# Designing a nanobody against a GNAT family N-acetyltransferase

The target is a GNAT family N-acetyltransferase from Acidobacteriota.

Target sequence: MDALAYRNFASVPRAVNTFDELETARLRLRMFAPGDAFELSAITRDPKVMRYIGEGRPISAQETAANLDSIINAFRRRGFGRWAVIHKDSGRLIGYCGFSTGIPAAGVELAYMLARSFWGYGLATEAARACLRYGFEELRLSAISAITRPSNRRSRRVMEHLAMKFLCEKVYLSYDCVHYSIDRNDFTRDDSTYILHNSRMHDAPA

Starting nanobody sequence: QVQLVESGGGLVQAGGSLRLSCAASGSTFSDYDVGWYRQAPGKQRELVAAILDFGSTYYADSVKGRFTLSRDNAKNTVYLQMNSLKPEDTAVYYCNVINYESYWGQGTQVTVSS

Backbone model:
């Protein structure tokens, strides 16, 4: 017995202009490419990195490649999404930072994941601050959310350093989660390095 | 406006398989986290499996290894492959966007006989 169900879902934003890179003091946040799958899989294989992501366990190289394909396609479709995070001094791909749209009630969500060897240097906060600025200034978002497990102290400290405020507890995928948010009017940019690149038009100052 | 249509339910013997479909019209389904839920008589609706906007999957412990989600973006459809079915899998199965609980469709009945 099959039934027809009708739902109204909030529209997902679409970017008018796409920059192909955001640059910070220590990082380059660039669009992902299919060739990134090998380096990304080295990160998603780490059980400590994946403890609070998805089902809380490492994923295979095949799963990582499929996730990467989805990230690339969503970025093409929307004009924004998750950036590959490149550590300038080492040249390494160390994770991702950017946006998800999967939960309509949460709107646009900030998401970040870094390789374990790059924890403790403020790099997640540096990447995420650049993404918040991009979301407010370029995407003209009114608010940005972040959702994590209560026990994910590292992620919560990043949210707190970004001046995101706790809103509520909610159940997500049968896990208890905490929901943080920041309104555009509460975002204060600082004088840290922030450079937007568009390879078709030469680099532009921030 | 999005229409979600569940289909593929039926009667099957224990150990058998069924494939459920959740087809959407209107919006791009791949922008959202989509879940399959089930509700047995006298019980609360529970999340069984989910596929996230970037392709990651979630499975409830009771179905891990037996159920597999997939997505066909060209058809705007999410599939739930259910293998090694047990009588306790008997329920009405629903699909919905995760945490969008304002209303539900009619669902599709799955009945697993012993």

All structures and outcomes here are computational predictions, and none has been confirmed by experiment.

## Polar contacts and packing across the three loops

The first candidate carries D33N in the nanobody's CDR1 (numbering is sequential along each chain), and predicted affinity decreases sharply. In the starting design, which serves as the template, Asp33 rests against target Gly102, shares a backbone hydrogen bond with it, and also hydrogen bonds to target Tyr172. Asparagine has a similar shape but no charge, which may weaken the bond to Tyr172. The variant cannot be reliably placed on the target, however, so the cause is uncertain.

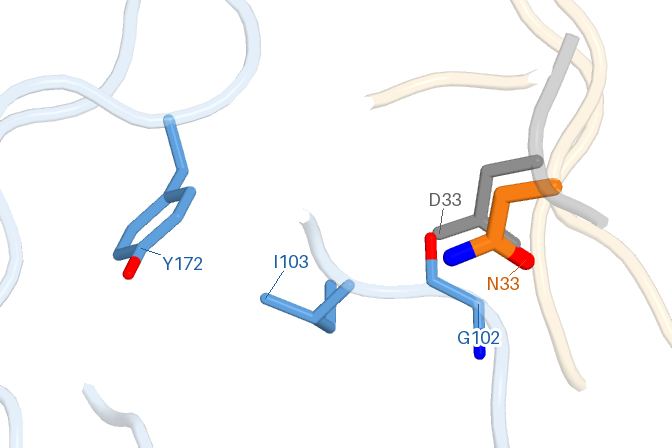
D33N beside target Gly102, Ile103 and Tyr172, with the old side chain gray, the new one orange and target residues blue. These views use one predicted model apiece and draw its polar contacts as dashes; the text follows the consensus of the predictions, so the two can differ.

With L52Y in CDR2, predicted binding is greatly reduced. The binder's Leu52 makes a nonpolar contact with target Leu173, whereas the tyrosine variant has no dependable binding geometry. A large ring with a polar tip may fit poorly where two leucines meet.

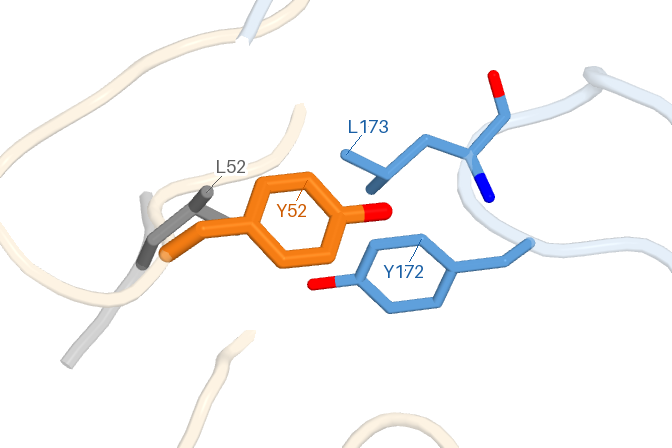
L52Y laid onto the template's pose, near target Tyr172 and Leu173.

N96S, at the base of CDR3, brings a large decrease in predicted affinity. Asn96 hydrogen bonds to target Arg7, and the shorter serine may be unable to reach that partner. The modelled complex is too uncertain to confirm this.

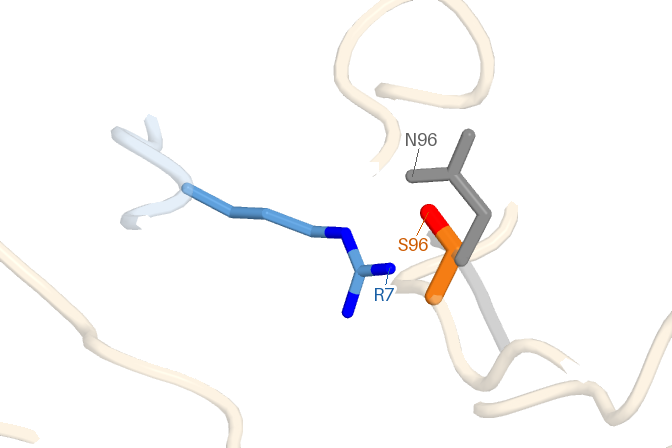
N96S shown with target Arg7.

The CDR1 change S30Y strongly reduces predicted binding. The small hydroxyl side chain of Ser30 hydrogen bonds to Arg77 on a target helix, while tyrosine yields no convincing complex. It too has a hydroxyl, but probably holds it too far from the backbone to make the same bond.

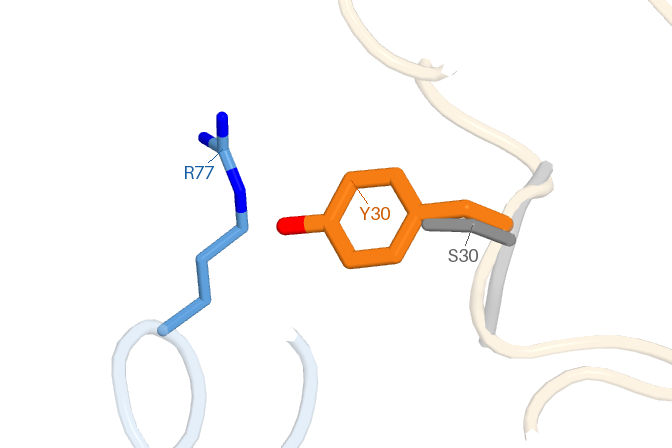
S30Y shown with target Arg77.

Predicted affinity decreases steeply with the neighboring change D31K. The binder's Asp31 forms salt bridges with target Arg14, Arg77 and Arg78, touches Val12, and hydrogen bonds through its backbone to Thr101. Lysine would bring a positive charge into this arginine cluster, and repulsion is a likely reason that the variant finds no clear placement.

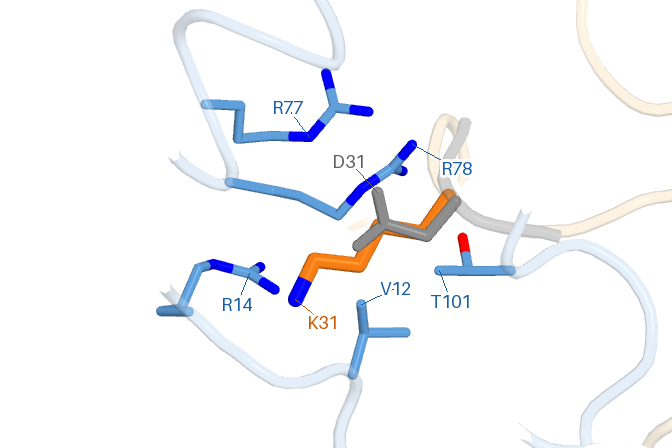
D31K laid onto the template's pose, among target Val12, Arg14, Arg77, Arg78 and Thr101.

D33Y puts an aromatic residue in CDR1, and predicted binding is much reduced. Asp33 lies backbone to backbone with target Gly102, so a bulky ring could crowd this close approach. No trustworthy contacts emerge for the tyrosine, and the starting design remains the template.

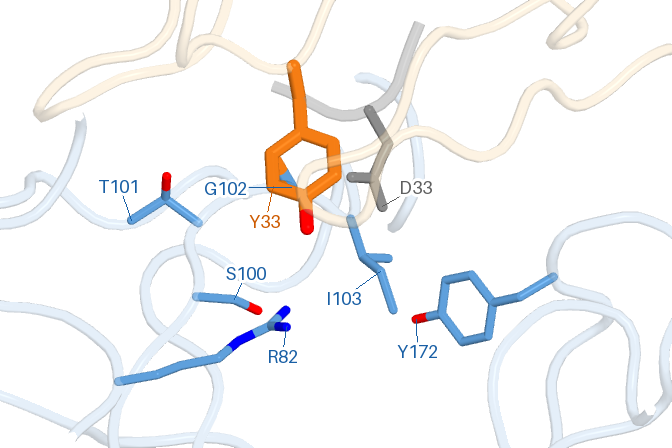
D33Y with target Arg82, Ser100, Thr101, Gly102, Ile103 and Tyr172.

## CDR2 beside target Leu173

The next candidate carries Y58I in CDR2, and predicted affinity increases. Tyr58 lies against target Leu173 and hydrogen bonds to Ser174. Isoleucine gives up that bond, keeps the Leu173 contact, and adds packing against Gly54 and Glu55 in another target loop. Elsewhere, binder Asp53 gains a hydrogen bond to the backbone of target Gly102, while binder Asn99 loses one to the backbone of target Val171.

A compact, branched side chain seems to fit between the two target loops well enough to offset the lost bonds. The Y58I design becomes the template.

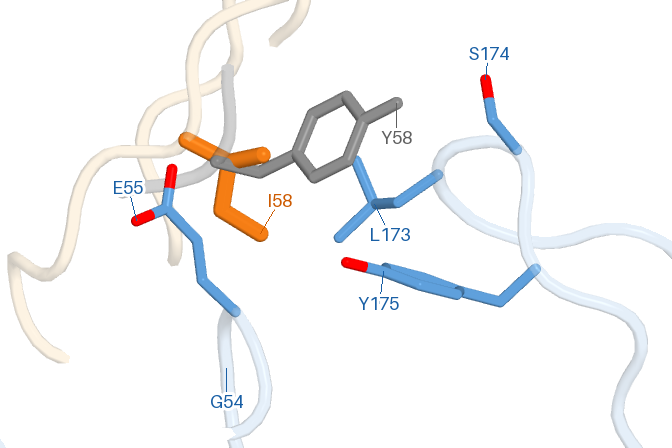
Y58I with target Gly54, Glu55, Leu173, Ser174 and Tyr175.

## Along CDR1

T28I leaves predicted binding essentially unchanged. In the current template, Thr28 hydrogen bonds to target Arg14 and leans on Arg77, whereas isoleucine only grazes them. These threonine contacts therefore appear to contribute little. The change is not carried forward.

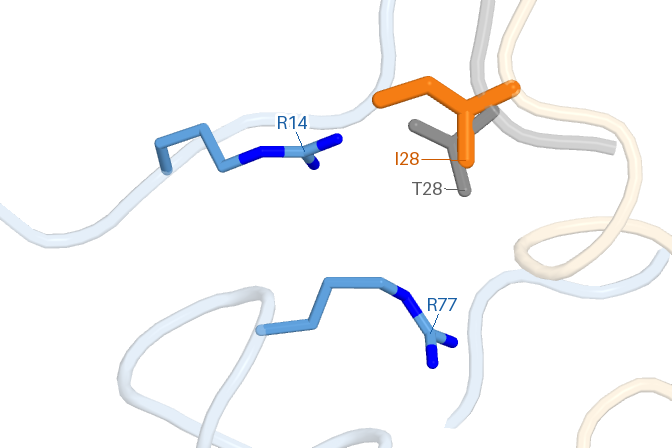
T28I beside target Arg14 and Arg77.

With Y32D, predicted affinity decreases greatly. The binder's Tyr32 nestles among target Phe9, Val12 and Pro104 and hydrogen bonds to the backbone of Ala10. The aspartate variant has no reliable placement, plausibly because a short, charged side chain cannot cover this nonpolar patch and is costly to remove from water.

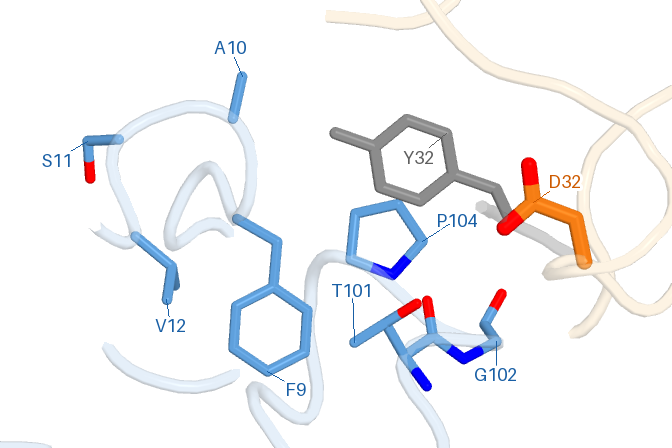
Y32D with nearby target residues, including Phe9, Ala10, Val12 and Pro104.

D33N is tried again, now on the template containing Ile58, and predicted binding is about the same. Asn33 keeps the packing and backbone hydrogen bond with target Gly102 but loses the bond to Tyr172. That bond and the negative charge thus seem dispensable here, although the template retains Asp33.

The same change is very damaging in the starting design. Ile58 may make the interface more tolerant, but the contacts do not establish why the outcomes differ.

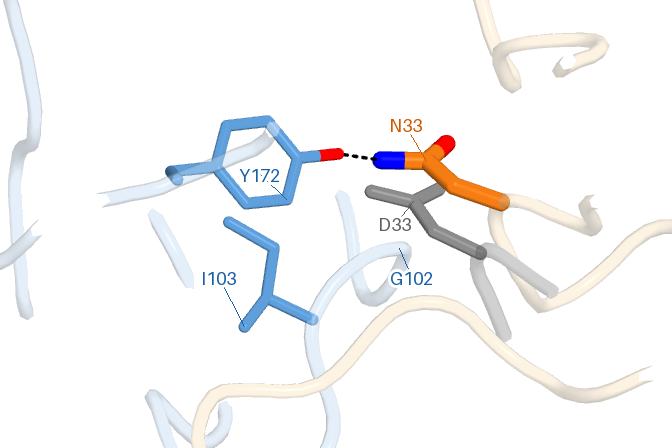
D33N in the Ile58 template, beside target Gly102, Ile103 and Tyr172.

## Contacts near target Asn67, Phe9 and Glu55

S56D in CDR2 causes a large decrease in predicted affinity. Ser56 hydrogen bonds to target Asn67, while the aspartate variant gives no well-defined complex. Target Ile53 is close by, and a carboxylate may be poorly accommodated on this partly nonpolar surface.

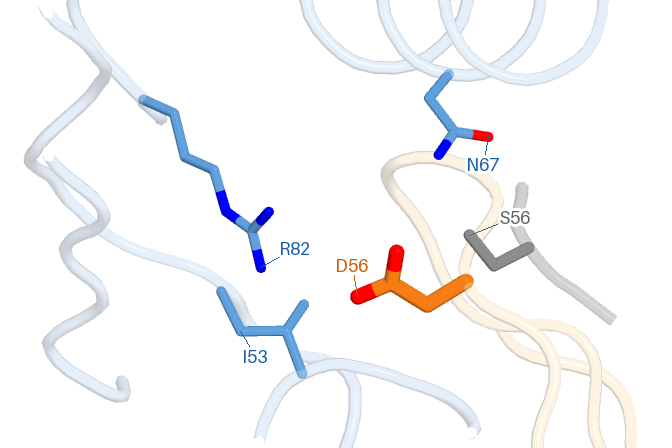
S56D near target Ile53, Asn67 and Arg82.

Predicted binding is severely reduced by Y32I in CDR1. Isoleucine is hydrophobic, yet the variant cannot be positioned with any certainty. Taken with Y32D, this suggests that the patch at target Phe9, Val12 and Pro104 needs tyrosine's reach, its flat ring or its hydrogen bond to Ala10. These candidates do not separate the three possibilities.

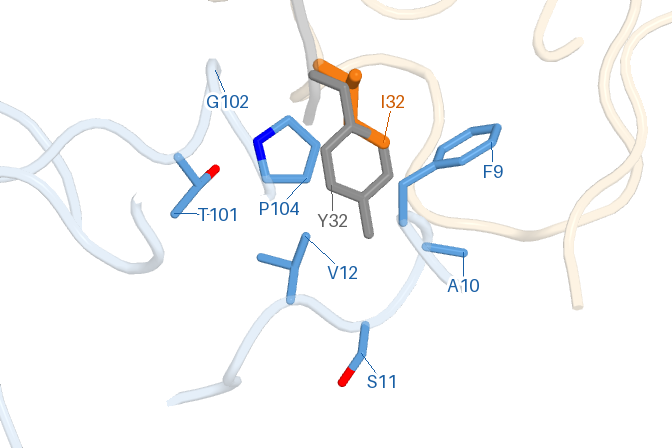
Y32I with surrounding target residues, including Phe9, Ala10, Val12 and Pro104.

I58R in CDR2 sharply decreases predicted affinity. Ile58 sits against target Gly54, Glu55 and Leu173. Arginine could in principle pair with Glu55, but no credible complex results. Its length and charge probably disrupt the packing that isoleucine provides, and Ile58 stays.

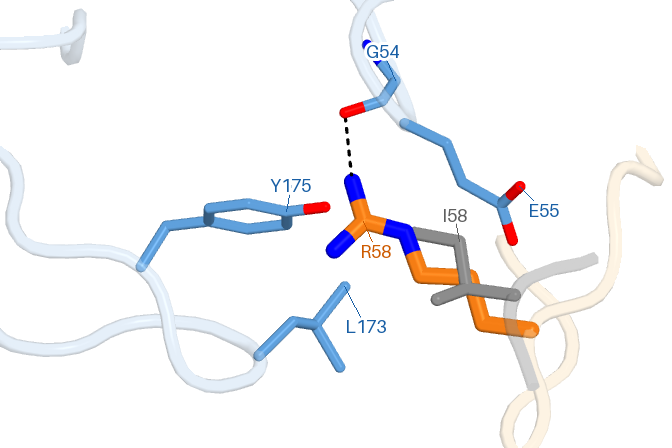
I58R with target Gly54, Glu55, Leu173 and Tyr175.

## CDR2 and the surface around target Ile53

When the template receives F54W, predicted binding is improved. The binder's Phe54 contacts target Arg82; tryptophan keeps that contact and also reaches target Ile53, Asn67 and Ile71. Hydrogen bonds are lost from binder Asp53 to the backbone of target Gly102 and from binder Ser56 to target Asn67. The broader coverage of the indole ring apparently outweighs these losses, and F54W+Y58I becomes the template.

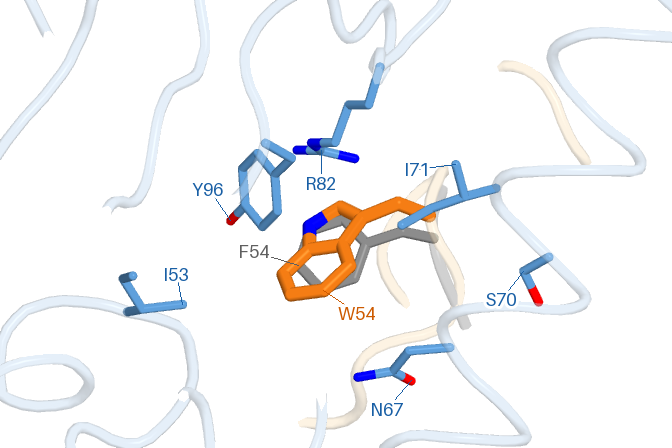
F54W among target Ile53, Asn67, Ser70, Ile71, Arg82 and Tyr96.

Adding S56M increases predicted affinity. With Trp54 present, Ser56 only brushes target Gly54 and Asn67. Methionine extends to target Ile53, Gly54 and Ile59, and its flexible, nonpolar chain likely suits this surface in a way that aspartate does not.

Shifts elsewhere may also contribute. Binder Asp53 gains a salt bridge with target Arg78, and binder Asn99 gains packing with target Pro104 and a hydrogen bond to the backbone of Ala105. Binder Tyr100 loses contact with target Phe9. The template is now F54W+S56M+Y58I.

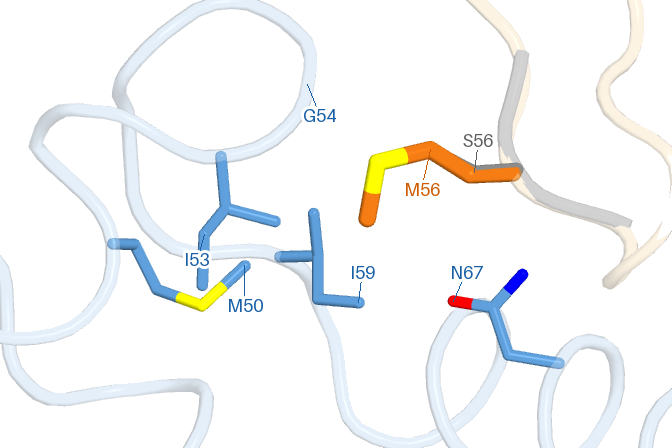
S56M with target Met50, Ile53, Gly54, Ile59 and Asn67.

## CDR3 beside target Pro104

The candidate with N99R in CDR3 shows greatly reduced predicted binding. Asn99 fits against target Pro104 and Ala105 and hydrogen bonds to the latter's backbone. Arginine exchanges these contacts for packing against target Phe9. Binder Val2 also loses its backbone hydrogen bond with target Arg7, and binder Leu52 loses contact with target Leu173. These distant losses suggest that the longer side chain disturbs how the nanobody is seated. Asn99 is retained.

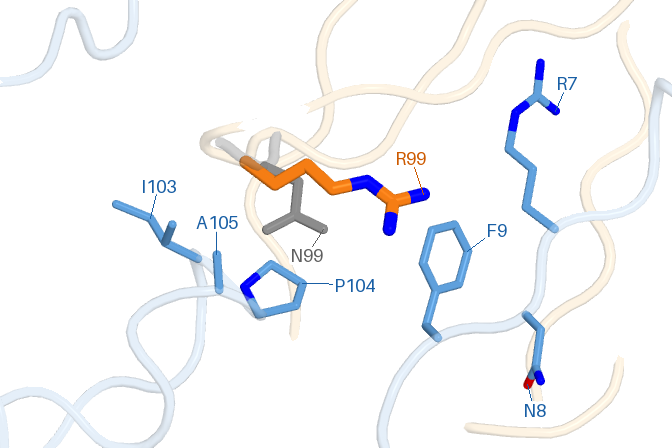
N99R with target Arg7, Asn8, Phe9, Ile103, Pro104 and Ala105.

## The whole interface

The best design is F54W+S56M+Y58I, with all three changes in CDR2. Its predicted binding is greatly improved over the start, and its interface is modelled with confidence.

Final sequence: QVQLVESGGGLVQAGGSLRLSCAASGSTFSDYDVGWYRQAPGKQRELVAAILDWGMTIYADSVKGRFTLSRDNAKNTVYLQMNSLKPEDTAVYYCNVINYESYWGQGTQVTVSS

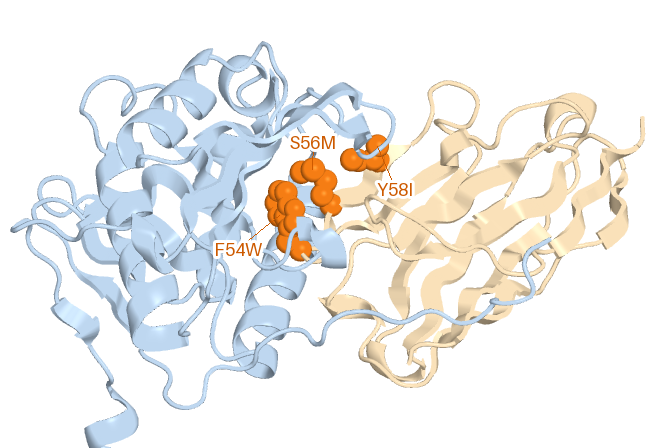
The final complex, with the target pale blue, the binder pale orange and the side chains changed by F54W+S56M+Y58I as orange spheres.

The predictions favor a binder whose CDR2 packs broadly against the target through well-fitted hydrophobic side chains. That means a large aromatic at position 54 for target Ile53, Ile71 and Arg82, a flexible nonpolar chain at 56 reaching target Ile59, and a compact branched one at 58 between target Gly54 and Leu173. Such packing can be worth the loss of a hydrogen bond.

They also favor keeping the binder's acidic Asp31 in the target's arginine cluster, aromatic Tyr32 on the patch at target Val12 and Pro104, and Leu52 against target Leu173. Small polar side chains suit binder positions 30, 33, 96 and 99, as in Ser30, Asp33, Asn96 and Asn99, while position 28 accepts either threonine or isoleucine.

The changes predicted to harm binding are tyrosine at 30, 33 or 52, lysine at 31, aspartate or isoleucine at 32, aspartate at 56, arginine at 58 or 99, and shortening to serine at 96. Asparagine at 33 is tolerated in one template and damaging in another, so it needs to be judged in the design that will carry it.